Editing an antibody Fv against a Streptomyces DUF1272 protein

The starting design was an antibody Fv seated on the cysteine-rich loops and a short helix of its target, a DUF1272 domain-containing protein from Streptomyces. Nobody measured binding: every structure and outcome here came from a prediction model.

The target: MPLEMRDRCERCGGPLLIQTSSARICSYECTFCVSCSDAMQDTCPHCGGELVTRPRRAPSATVEPTISHPDR

The starting design: VH: EVKLVESGGGLVQPGGSLRLSCATSGFTFSNYHMAWVRQPPGKALEWLAFINSKSDGETTDYSASVKGRFTISRDNSQSILYLQMNTLRAEDSATYYCARYNTGLMALDYWGQGTLVTVSA VL: QVLMTQTPLSLPVSLGDQASISCRSSQSSPYEYGHLEVEWYLQKPGQSPKLLIYKNSNRASGVPDRFSGSGSGTDFTLKISRVEAEDLGVYYCFQMQQSPHTFGGGTKLEIK

Structure prediction before any mutation:
């Protein structure tokens, strides 16, 4: 399944860009901005697990008219 | 010592444009989210916009009252925050403050003294 | 957008009185484990706002212990146990957990 690319920090509400932001995630994909993750010492407040850097999503090279993602 | 100093306010006609600056010192500017907040004379504070830190990609968001007309930006090399204000209206007349987010406290911990913008014919 | 409603709009007091200021949010935290957290600012006449309380109940550095914050869910309160002349001004609640971040409408603390 593709990584869920959440676009808001779950602590401060700040926008996170899927191509450029260095967002942090836990193993359940709760998503935080770097500033909030640093303030939480890289510890997810929801599960208690580590927060690690989320990979950025590469830009699409082309746009297909009707592309469906695989099911989750 | 953390300092924030706004400038660029003044008298402008409706439909005009103005660019505000917030010069910062005493902290590593690029590490902080920053905000603009305004206060019309005798009225409440109104949050306008923020811009995230360099490491958070400098993403922005705006209040509905200014979205599409105002642009927040930052120059991390000079440690300056900006607000470009276009299509100004009489209701934009206010004192404009810059403020620094502290994400540890979850608060705006330092504020400038403000710069006055007056929009009138 | 989270609306922050403060009451009263004006609070006349005598020095030494207890004062209580209410802030109500239109929504609670959208996150299952999250709690809405509010900040309180005091703006004295002719000055910029200054942080007073953060995360509902924590006093900022240098804030006297006669100030206390409390609340949960959507209802939050700032109390001043014994009002002094230096406490006069306009108090604002603020939330920054959801963008747009939002202030309350303000409460003016003034002498009767």
């Amino acid at each position: 399944m593709p990584l869920e690319m959440r676009d808001r920090c779950e602590r401060c509400g700040g926008p996170l860009l899927i191509q450029t932001s260095s967002a942090r995630i836990c193993s359940y994909e709760c998503t935080f901005c770097v500033s909030c993750s640093d303030a939480m010492q890289d510890t997810c407040p929801h599960c208690g697990g580590e927060l690690v850097t989320r990979p950025r999503r590469a830009p699409s090279a082309t746009v297909e008219p009707t592309i469906s993602h695989p099911d989750r | 010592e953390v300092k924030l100093v706004e400038s660029g306010g003044g008298l402008v006609q409706p439909g005009g444009s103005l660019r505000l600056s917030c010069a910062t010192s005493g902290f590593t500017f690029s590490n902080y989210h920053m905000a603009w907040v305004r206060q019309p004379p005798g009225k409440a504070l109104e949050w306008l916009a923020f811009i995230n830190s360099k490491s958070d990609g400098e993403t922005t968001d705006y209040s509905a009252s200014v979205k599409g007309r105002f642009t927040i930006s930052r120059d991390n090399s000079q440690s300056i925050l900006y607000l470009q204000m276009n299509t100004l209206r009489a209701e934009d007349s206010a004192t404009y403050y810059c403020a620094r987010y502290n994400t540890g406290l979850m608060a705006l911990d330092y504020w400038g003294q403000g710069t006055l913008v007056t929009v009138s014919a | 957008q989270v609306l922050m409603t403060q009451t009263p709009l004006s609070l006349p007091v005598s020095l030494g009185d207890q004062a209580s200021i209410s802030c109500r949010s239109s929504q609670s935290s959208p996150y299952e484990y999250g709690h809405l957290e509010v900040e309180w600012y005091l703006q004295k006449p002719g000055q910029s706002p200054k942080l007073l309380i953060y995360k509902n109940s924590n006093r900022a550095s240098g804030v006297p212990d006669r100030f206390s914050g409390s609340g949960s869910g959507t209802d939050f309160t700032l109390k001043i146990s014994r009002v002094e002349a230096e406490d006069l001004g306009v108090y604002y609640c603020f939330q920054m957990q959801q963008s747009p971040h939002t202030f309350g409408g303000g409460t003016k603390l003034e002498i009767k």

Numbering runs sequentially along each chain. H: and L: mark the binder's heavy and light chains, and unprefixed residues belong to the target.

CDR-H2 lay against Gly14, Pro15 and Cys33 through Ser35, while CDR-H3 covered Arg11, Cys12, Ser35 and Cys36. The light chain reached Glu10, Cys12, Gly13 and His46, and framework residue H:Asp61 formed a salt bridge with Arg8. Each mutant was compared with the working design, the best found so far.

With H:F50L and L:K55R, the predicted complex seemed more loosely bound. H:Phe50 in CDR-H2 had rested on Gly14 and Pro15, where leucine would offer less flat surface. Arginine kept the positive charge of L:Lys55 in CDR-L2, close to the equally positive Arg11. The mutant's placement was too uncertain to read new contacts.

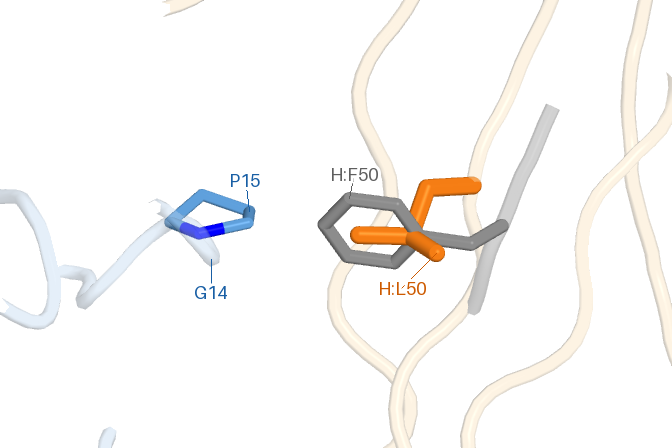
H:F50L near Gly14 and Pro15, with the old side chain gray, the new one orange and target residues blue. These views use one predicted model apiece and draw its polar contacts as dashes; the description keeps to bonds found in a majority of the models.

The next mutant carried H:H33T and H:D56Q, and its predicted affinity fell sharply. H:His33 in CDR-H1 had only grazed the target, but H:Asp56 had hydrogen-bonded to the backbone of Val34 and Ser35. Losing a carboxylate at the start of a helix could be costly, though with paired edits and no reliable pose, that remained a guess.

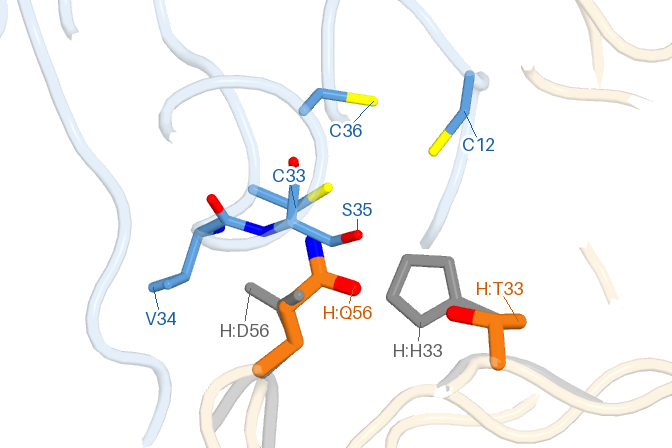
H:D56Q and H:H33T near Cys12 and Cys33 through Cys36, with the mutant overlaid on the earlier pose.

With L:Y33T and L:S99N, the binder appeared to bind about as tightly in the model. Shrinking L:Tyr33 in CDR-L1 gave up His46, and L:Asn99 in CDR-L3 settled against Gly13, which serine had merely brushed. L:Gln97 lost its backbone hydrogen bond to Gly13. These changes were either minor or offsetting, and the working design stayed.

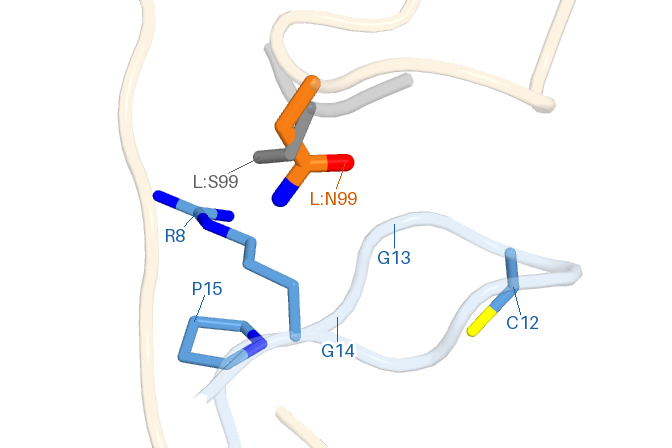
L:S99N near Arg8 and Cys12 through Pro15.

Against the working design, H:H33R with H:N52Y likely lost on predicted binding. H:Arg33 reached Cys12, and H:Tyr52 traded asparagine's hydrogen bond to the Pro15 backbone for one to Gly14, lying against both residues. But H:Thr59 and H:Thr103 lost hydrogen bonds to the target backbone, suggesting that the added bulk displaced its neighbours.

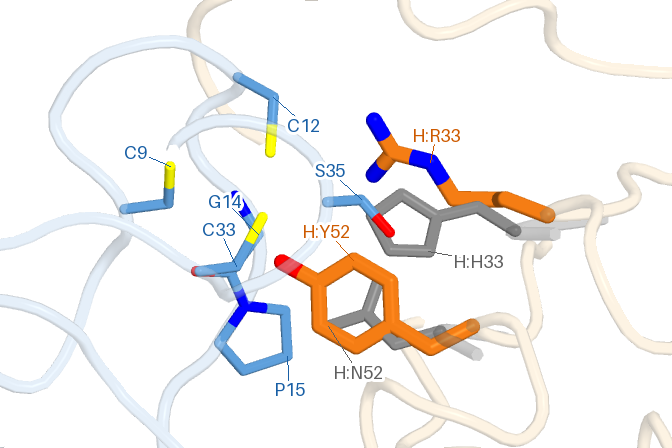
H:N52Y and H:H33R near Cys12, Gly14, Pro15, Cys33 and Ser35.

With L:H101F alone, the modelled complex seemed far more loosely bound. L:His101 in CDR-L3 had hydrogen-bonded to the Cys12 backbone, which a phenyl ring cannot do. The position probably needed a polar ring, although no dependable pose emerged to check this.

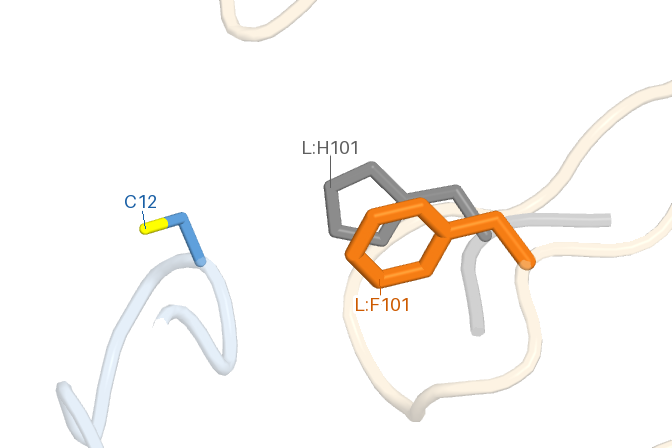
L:H101F beside Cys12, with the mutant overlaid on the earlier pose.

When H:H33Y and L:Y31F were made together, predicted affinity fell. L:Phe31 in CDR-L1 touched Glu10 just as tyrosine had. H:Tyr33 pressed on Cys12 and Ser35, while H:Thr103 lost its Ser35 hydrogen bond and its contact with Cys36. Crowding by H:Tyr33 was a plausible cause, but was not isolated.

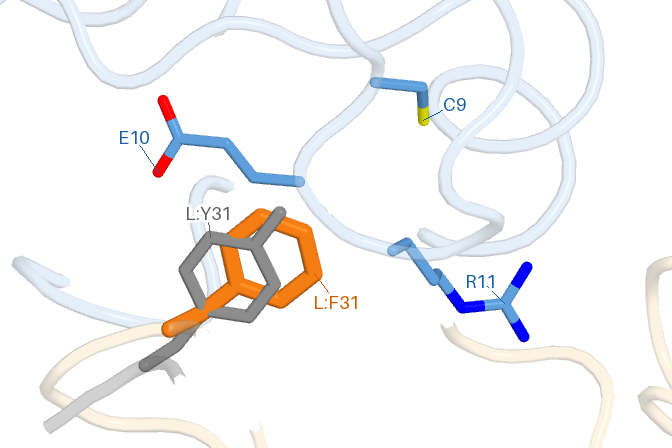
L:Y31F near Cys9, Glu10 and Arg11.

With H:T103P, the binder was predicted to bind more tightly. In CDR-H3, proline gave up threonine's hydrogen bond to Ser35, kept the backbone bond to Arg11, and extended its packing from Ser35 and Cys36 to Ala39. H:His33, H:Phe50 and H:Tyr101 closed around Cys12, though a few contacts elsewhere lapsed. Proline may have stiffened the loop in a useful shape. This became the working design.

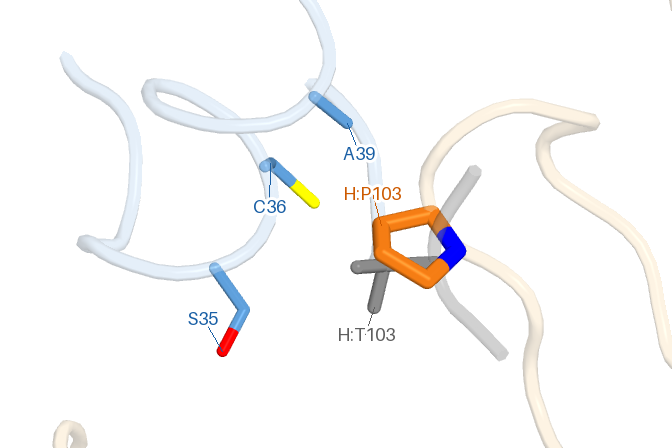
H:T103P near Ser35, Cys36 and Ala39.

The pair H:L105I and L:Q97M likely lost to that design on computed binding. H:Ile105 dropped leucine's faint contact with Arg11, and L:Met97 skimmed the target as glutamine had. More tellingly, H:Pro103 and H:Gly104 lost their backbone hydrogen bonds to Arg11, perhaps because the beta-branched isoleucine reshaped CDR-H3.

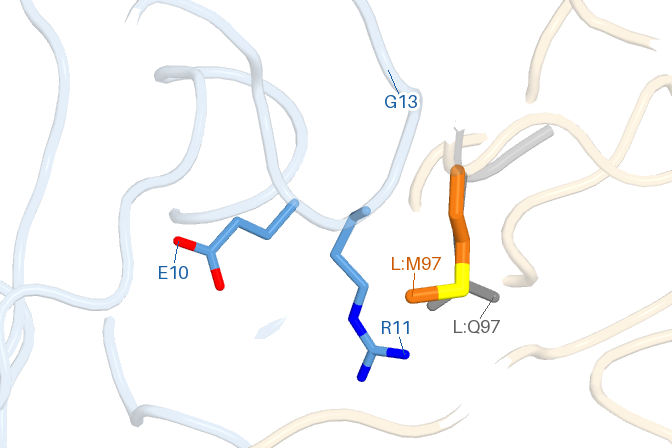
L:Q97M near Glu10, Arg11 and Gly13.

With H:N31Q and L:H101F, the predicted complex seemed looser. H:Gln31 in CDR-H1 remained at the fringe of Ser35. L:His101 had only brushed Cys12 and Gly13 in this background; phenylalanine leaned on Gly13, and H:Phe50 regained Pro15. The contacts did not explain the loss.

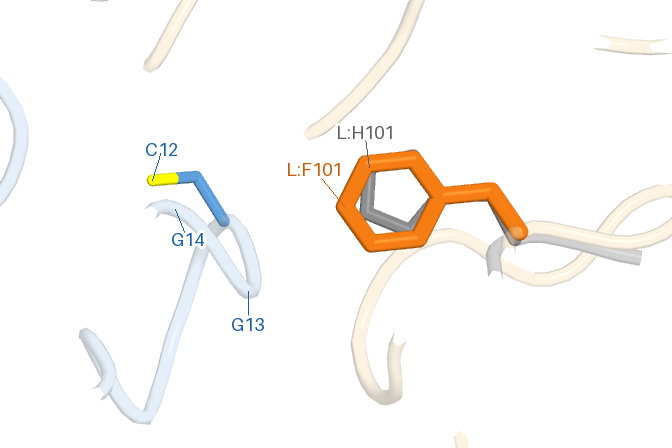
L:H101F near Cys12, Gly13 and Gly14.

The binder next received H:G104Y, and its predicted affinity held steady. The backbone hydrogen bond to Arg11 survived, and the new ring touched Ala39. Apparently this CDR-H3 position had room for a side chain but little use for it, and glycine stayed.

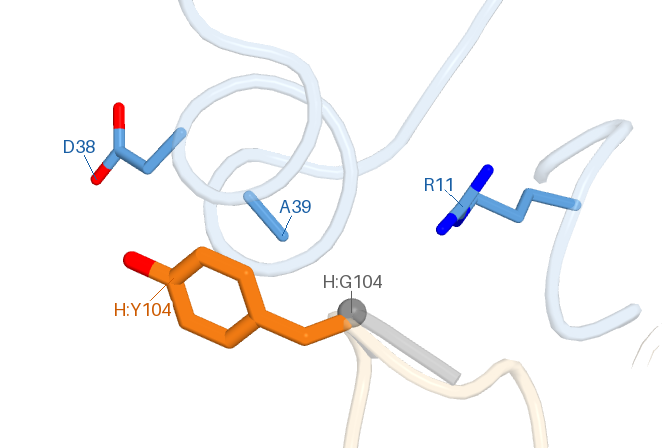
H:G104Y near Arg11, Asp38 and Ala39.

With H:G57E and H:M106F, the binder appeared to bind more tightly in the model. Where glycine had made no lasting contact, H:Glu57 reached from CDR-H2 to Ser21 and hydrogen-bonded to Ser22. H:Phe106 kept methionine's contact with Arg11 and added the hydrophobic Cys36 and Met40. L:Glu37 gained a salt bridge with Arg11, while H:Pro103 let go of Arg11, Cys36 and Ala39. Either edit could have driven the gain, and both entered the working design.

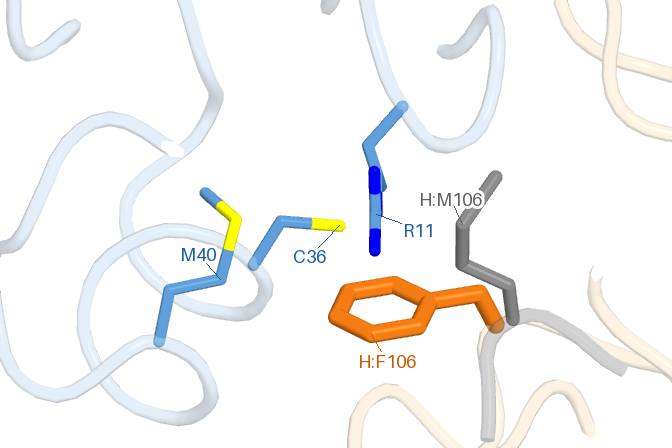
H:M106F near Arg11, Cys36 and Met40.

Set against this, L:Q97H likely lost on predicted binding. Histidine kept the contacts glutamine now made with the Glu10 backbone and Arg11, even adding a hydrogen bond to Arg11. Elsewhere, H:His33 left Cys12 and other hydrogen bonds shifted, with no clear cause for the decline.

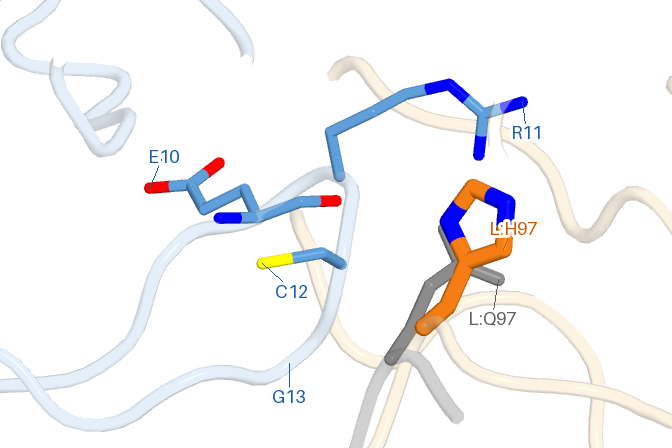
L:Q97H near Glu10 through Gly13.

With H:S55K, the modelled complex seemed about as tightly bound. Lysine kept serine's contact with Val34, touched Ser35 and formed a salt bridge with Asp38. An exposed ion pair on a flexible side chain may be worth little, and the edit was not kept.

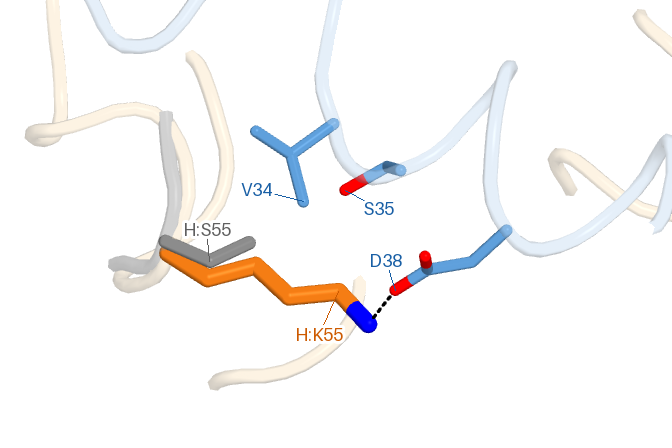
H:S55K near Val34, Ser35 and Asp38.

After H:F50I, predicted affinity fell steeply. The phenyl ring had covered Cys12 and Gly14, whereas isoleucine made no stable contact, and H:His33 also slipped off Cys12. Together with the earlier leucine mutant, this suggested that the loop needed a broad, flat partner.

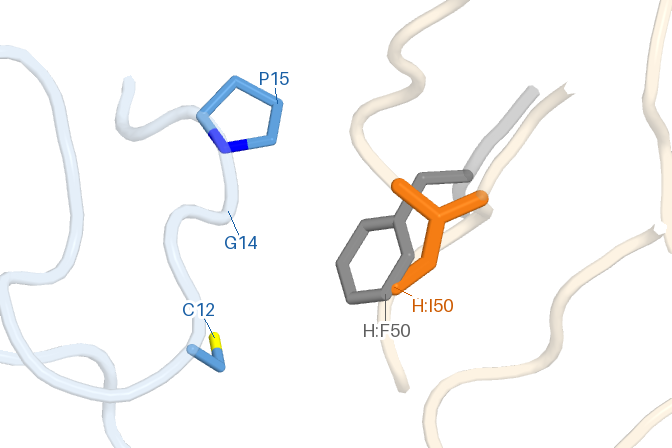
H:F50I near Cys12, Gly14 and Pro15.

With H:N52M, the binder was expected to bind more tightly. Methionine exchanged asparagine's hydrogen bond to Pro15 for packing against Cys12, Gly14, Pro15 and Cys33. H:Glu57 shifted its hydrogen bonds to Thr20 and Ser21, and L:His101 bonded to the Cys12 backbone again. A flexible, nonpolar chain probably fitted this hollow in a way that rigid tyrosine might not. This became the working design.

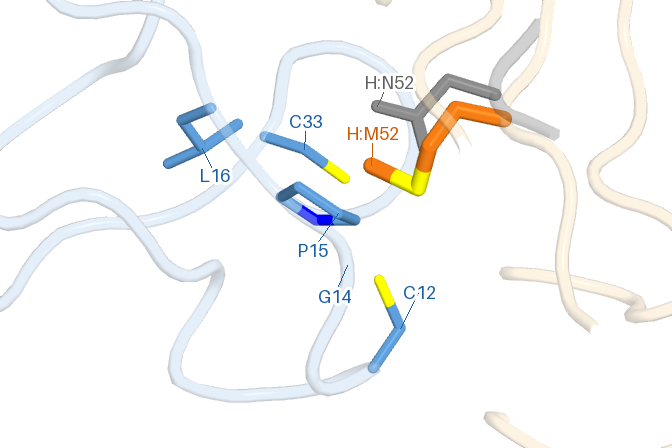
H:N52M near Cys12, Gly14, Pro15, Leu16 and Cys33.

Against it, H:E57S with H:P103R likely lost on modelled binding. The short serine forfeited glutamate's hydrogen bonds to Thr20 and Ser21. Arginine kept Ser35 and reached Ala39, but removed proline's constraint on the loop. Either change could have been responsible.

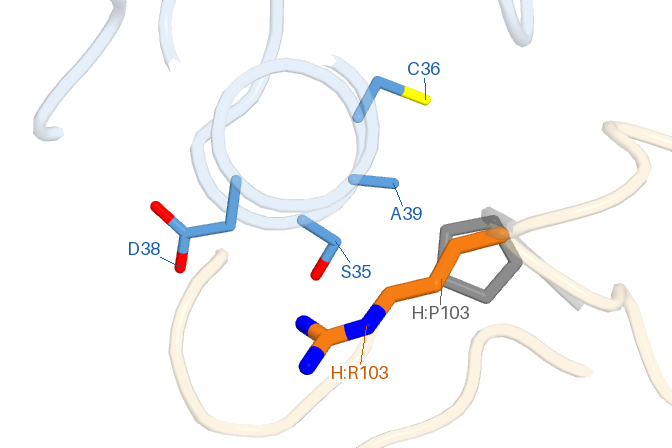
H:P103R near Ser35, Cys36, Asp38 and Ala39.

With H:S55T and L:Y33H, the predicted complex seemed just as tightly bound. H:Thr55 met Val34 as serine had, while L:His33 kept His46 but lost tyrosine's contact with Tyr28. Both positions again looked tolerant, and neither edit was retained.

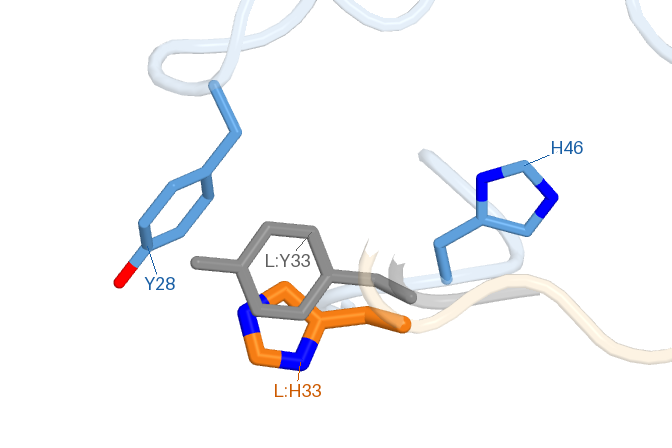
L:Y33H near Tyr28 and His46.

When L:Y31L was introduced, predicted affinity held steady. Leucine lay against Glu10 as tyrosine had, so neither the ring nor its hydroxyl seemed necessary. The working design was unchanged.

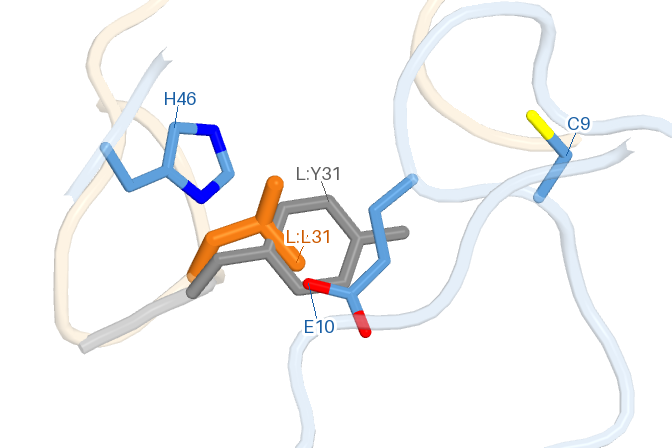
L:Y31L near Cys9, Glu10 and His46.

The best design overall carried H:N52M, H:G57E, H:T103P and H:M106F. It was predicted to bind far better than the start, with a confidently modelled interface.

The final design: VH: EVKLVESGGGLVQPGGSLRLSCATSGFTFSNYHMAWVRQPPGKALEWLAFIMSKSDEETTDYSASVKGRFTISRDNSQSILYLQMNTLRAEDSATYYCARYNPGLFALDYWGQGTLVTVSA VL: QVLMTQTPLSLPVSLGDQASISCRSSQSSPYEYGHLEVEWYLQKPGQSPKLLIYKNSNRASGVPDRFSGSGSGTDFTLKISRVEAEDLGVYYCFQMQQSPHTFGGGTKLEIK

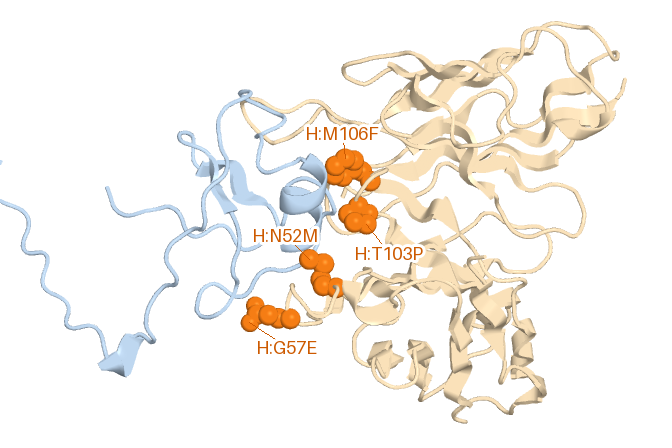
The final complex, with the target pale blue, the binder pale orange and the changed side chains as orange spheres.

So what did this target want? The predictions favored nonpolar cover over Cys12, Gly14, Pro15 and Cys33, from an aromatic ring at H:50 and a flexible methionine at H:52. Along the helix, they favored proline at H:103. Phenylalanine at H:106, reaching Met40, and glutamate at H:57, reaching Thr20 and Ser21, were favored as a pair.

Around that core, the best model kept polar partners: H:Asp56 at Val34 and Ser35, H:Thr59 at Pro15, L:His101 at Cys12, and the acids H:Asp61 and L:Glu37 opposite Arg8 and Arg11. Positions H:55, H:104, L:31 and L:33 tolerated change without predicted gain.

The predictions argued against branched aliphatic residues at H:50, phenylalanine at L:101 and histidine at L:97. Replacing H:His33 also fared poorly, though always alongside another edit. And an added hydrogen bond or salt bridge did not by itself ensure better predicted binding.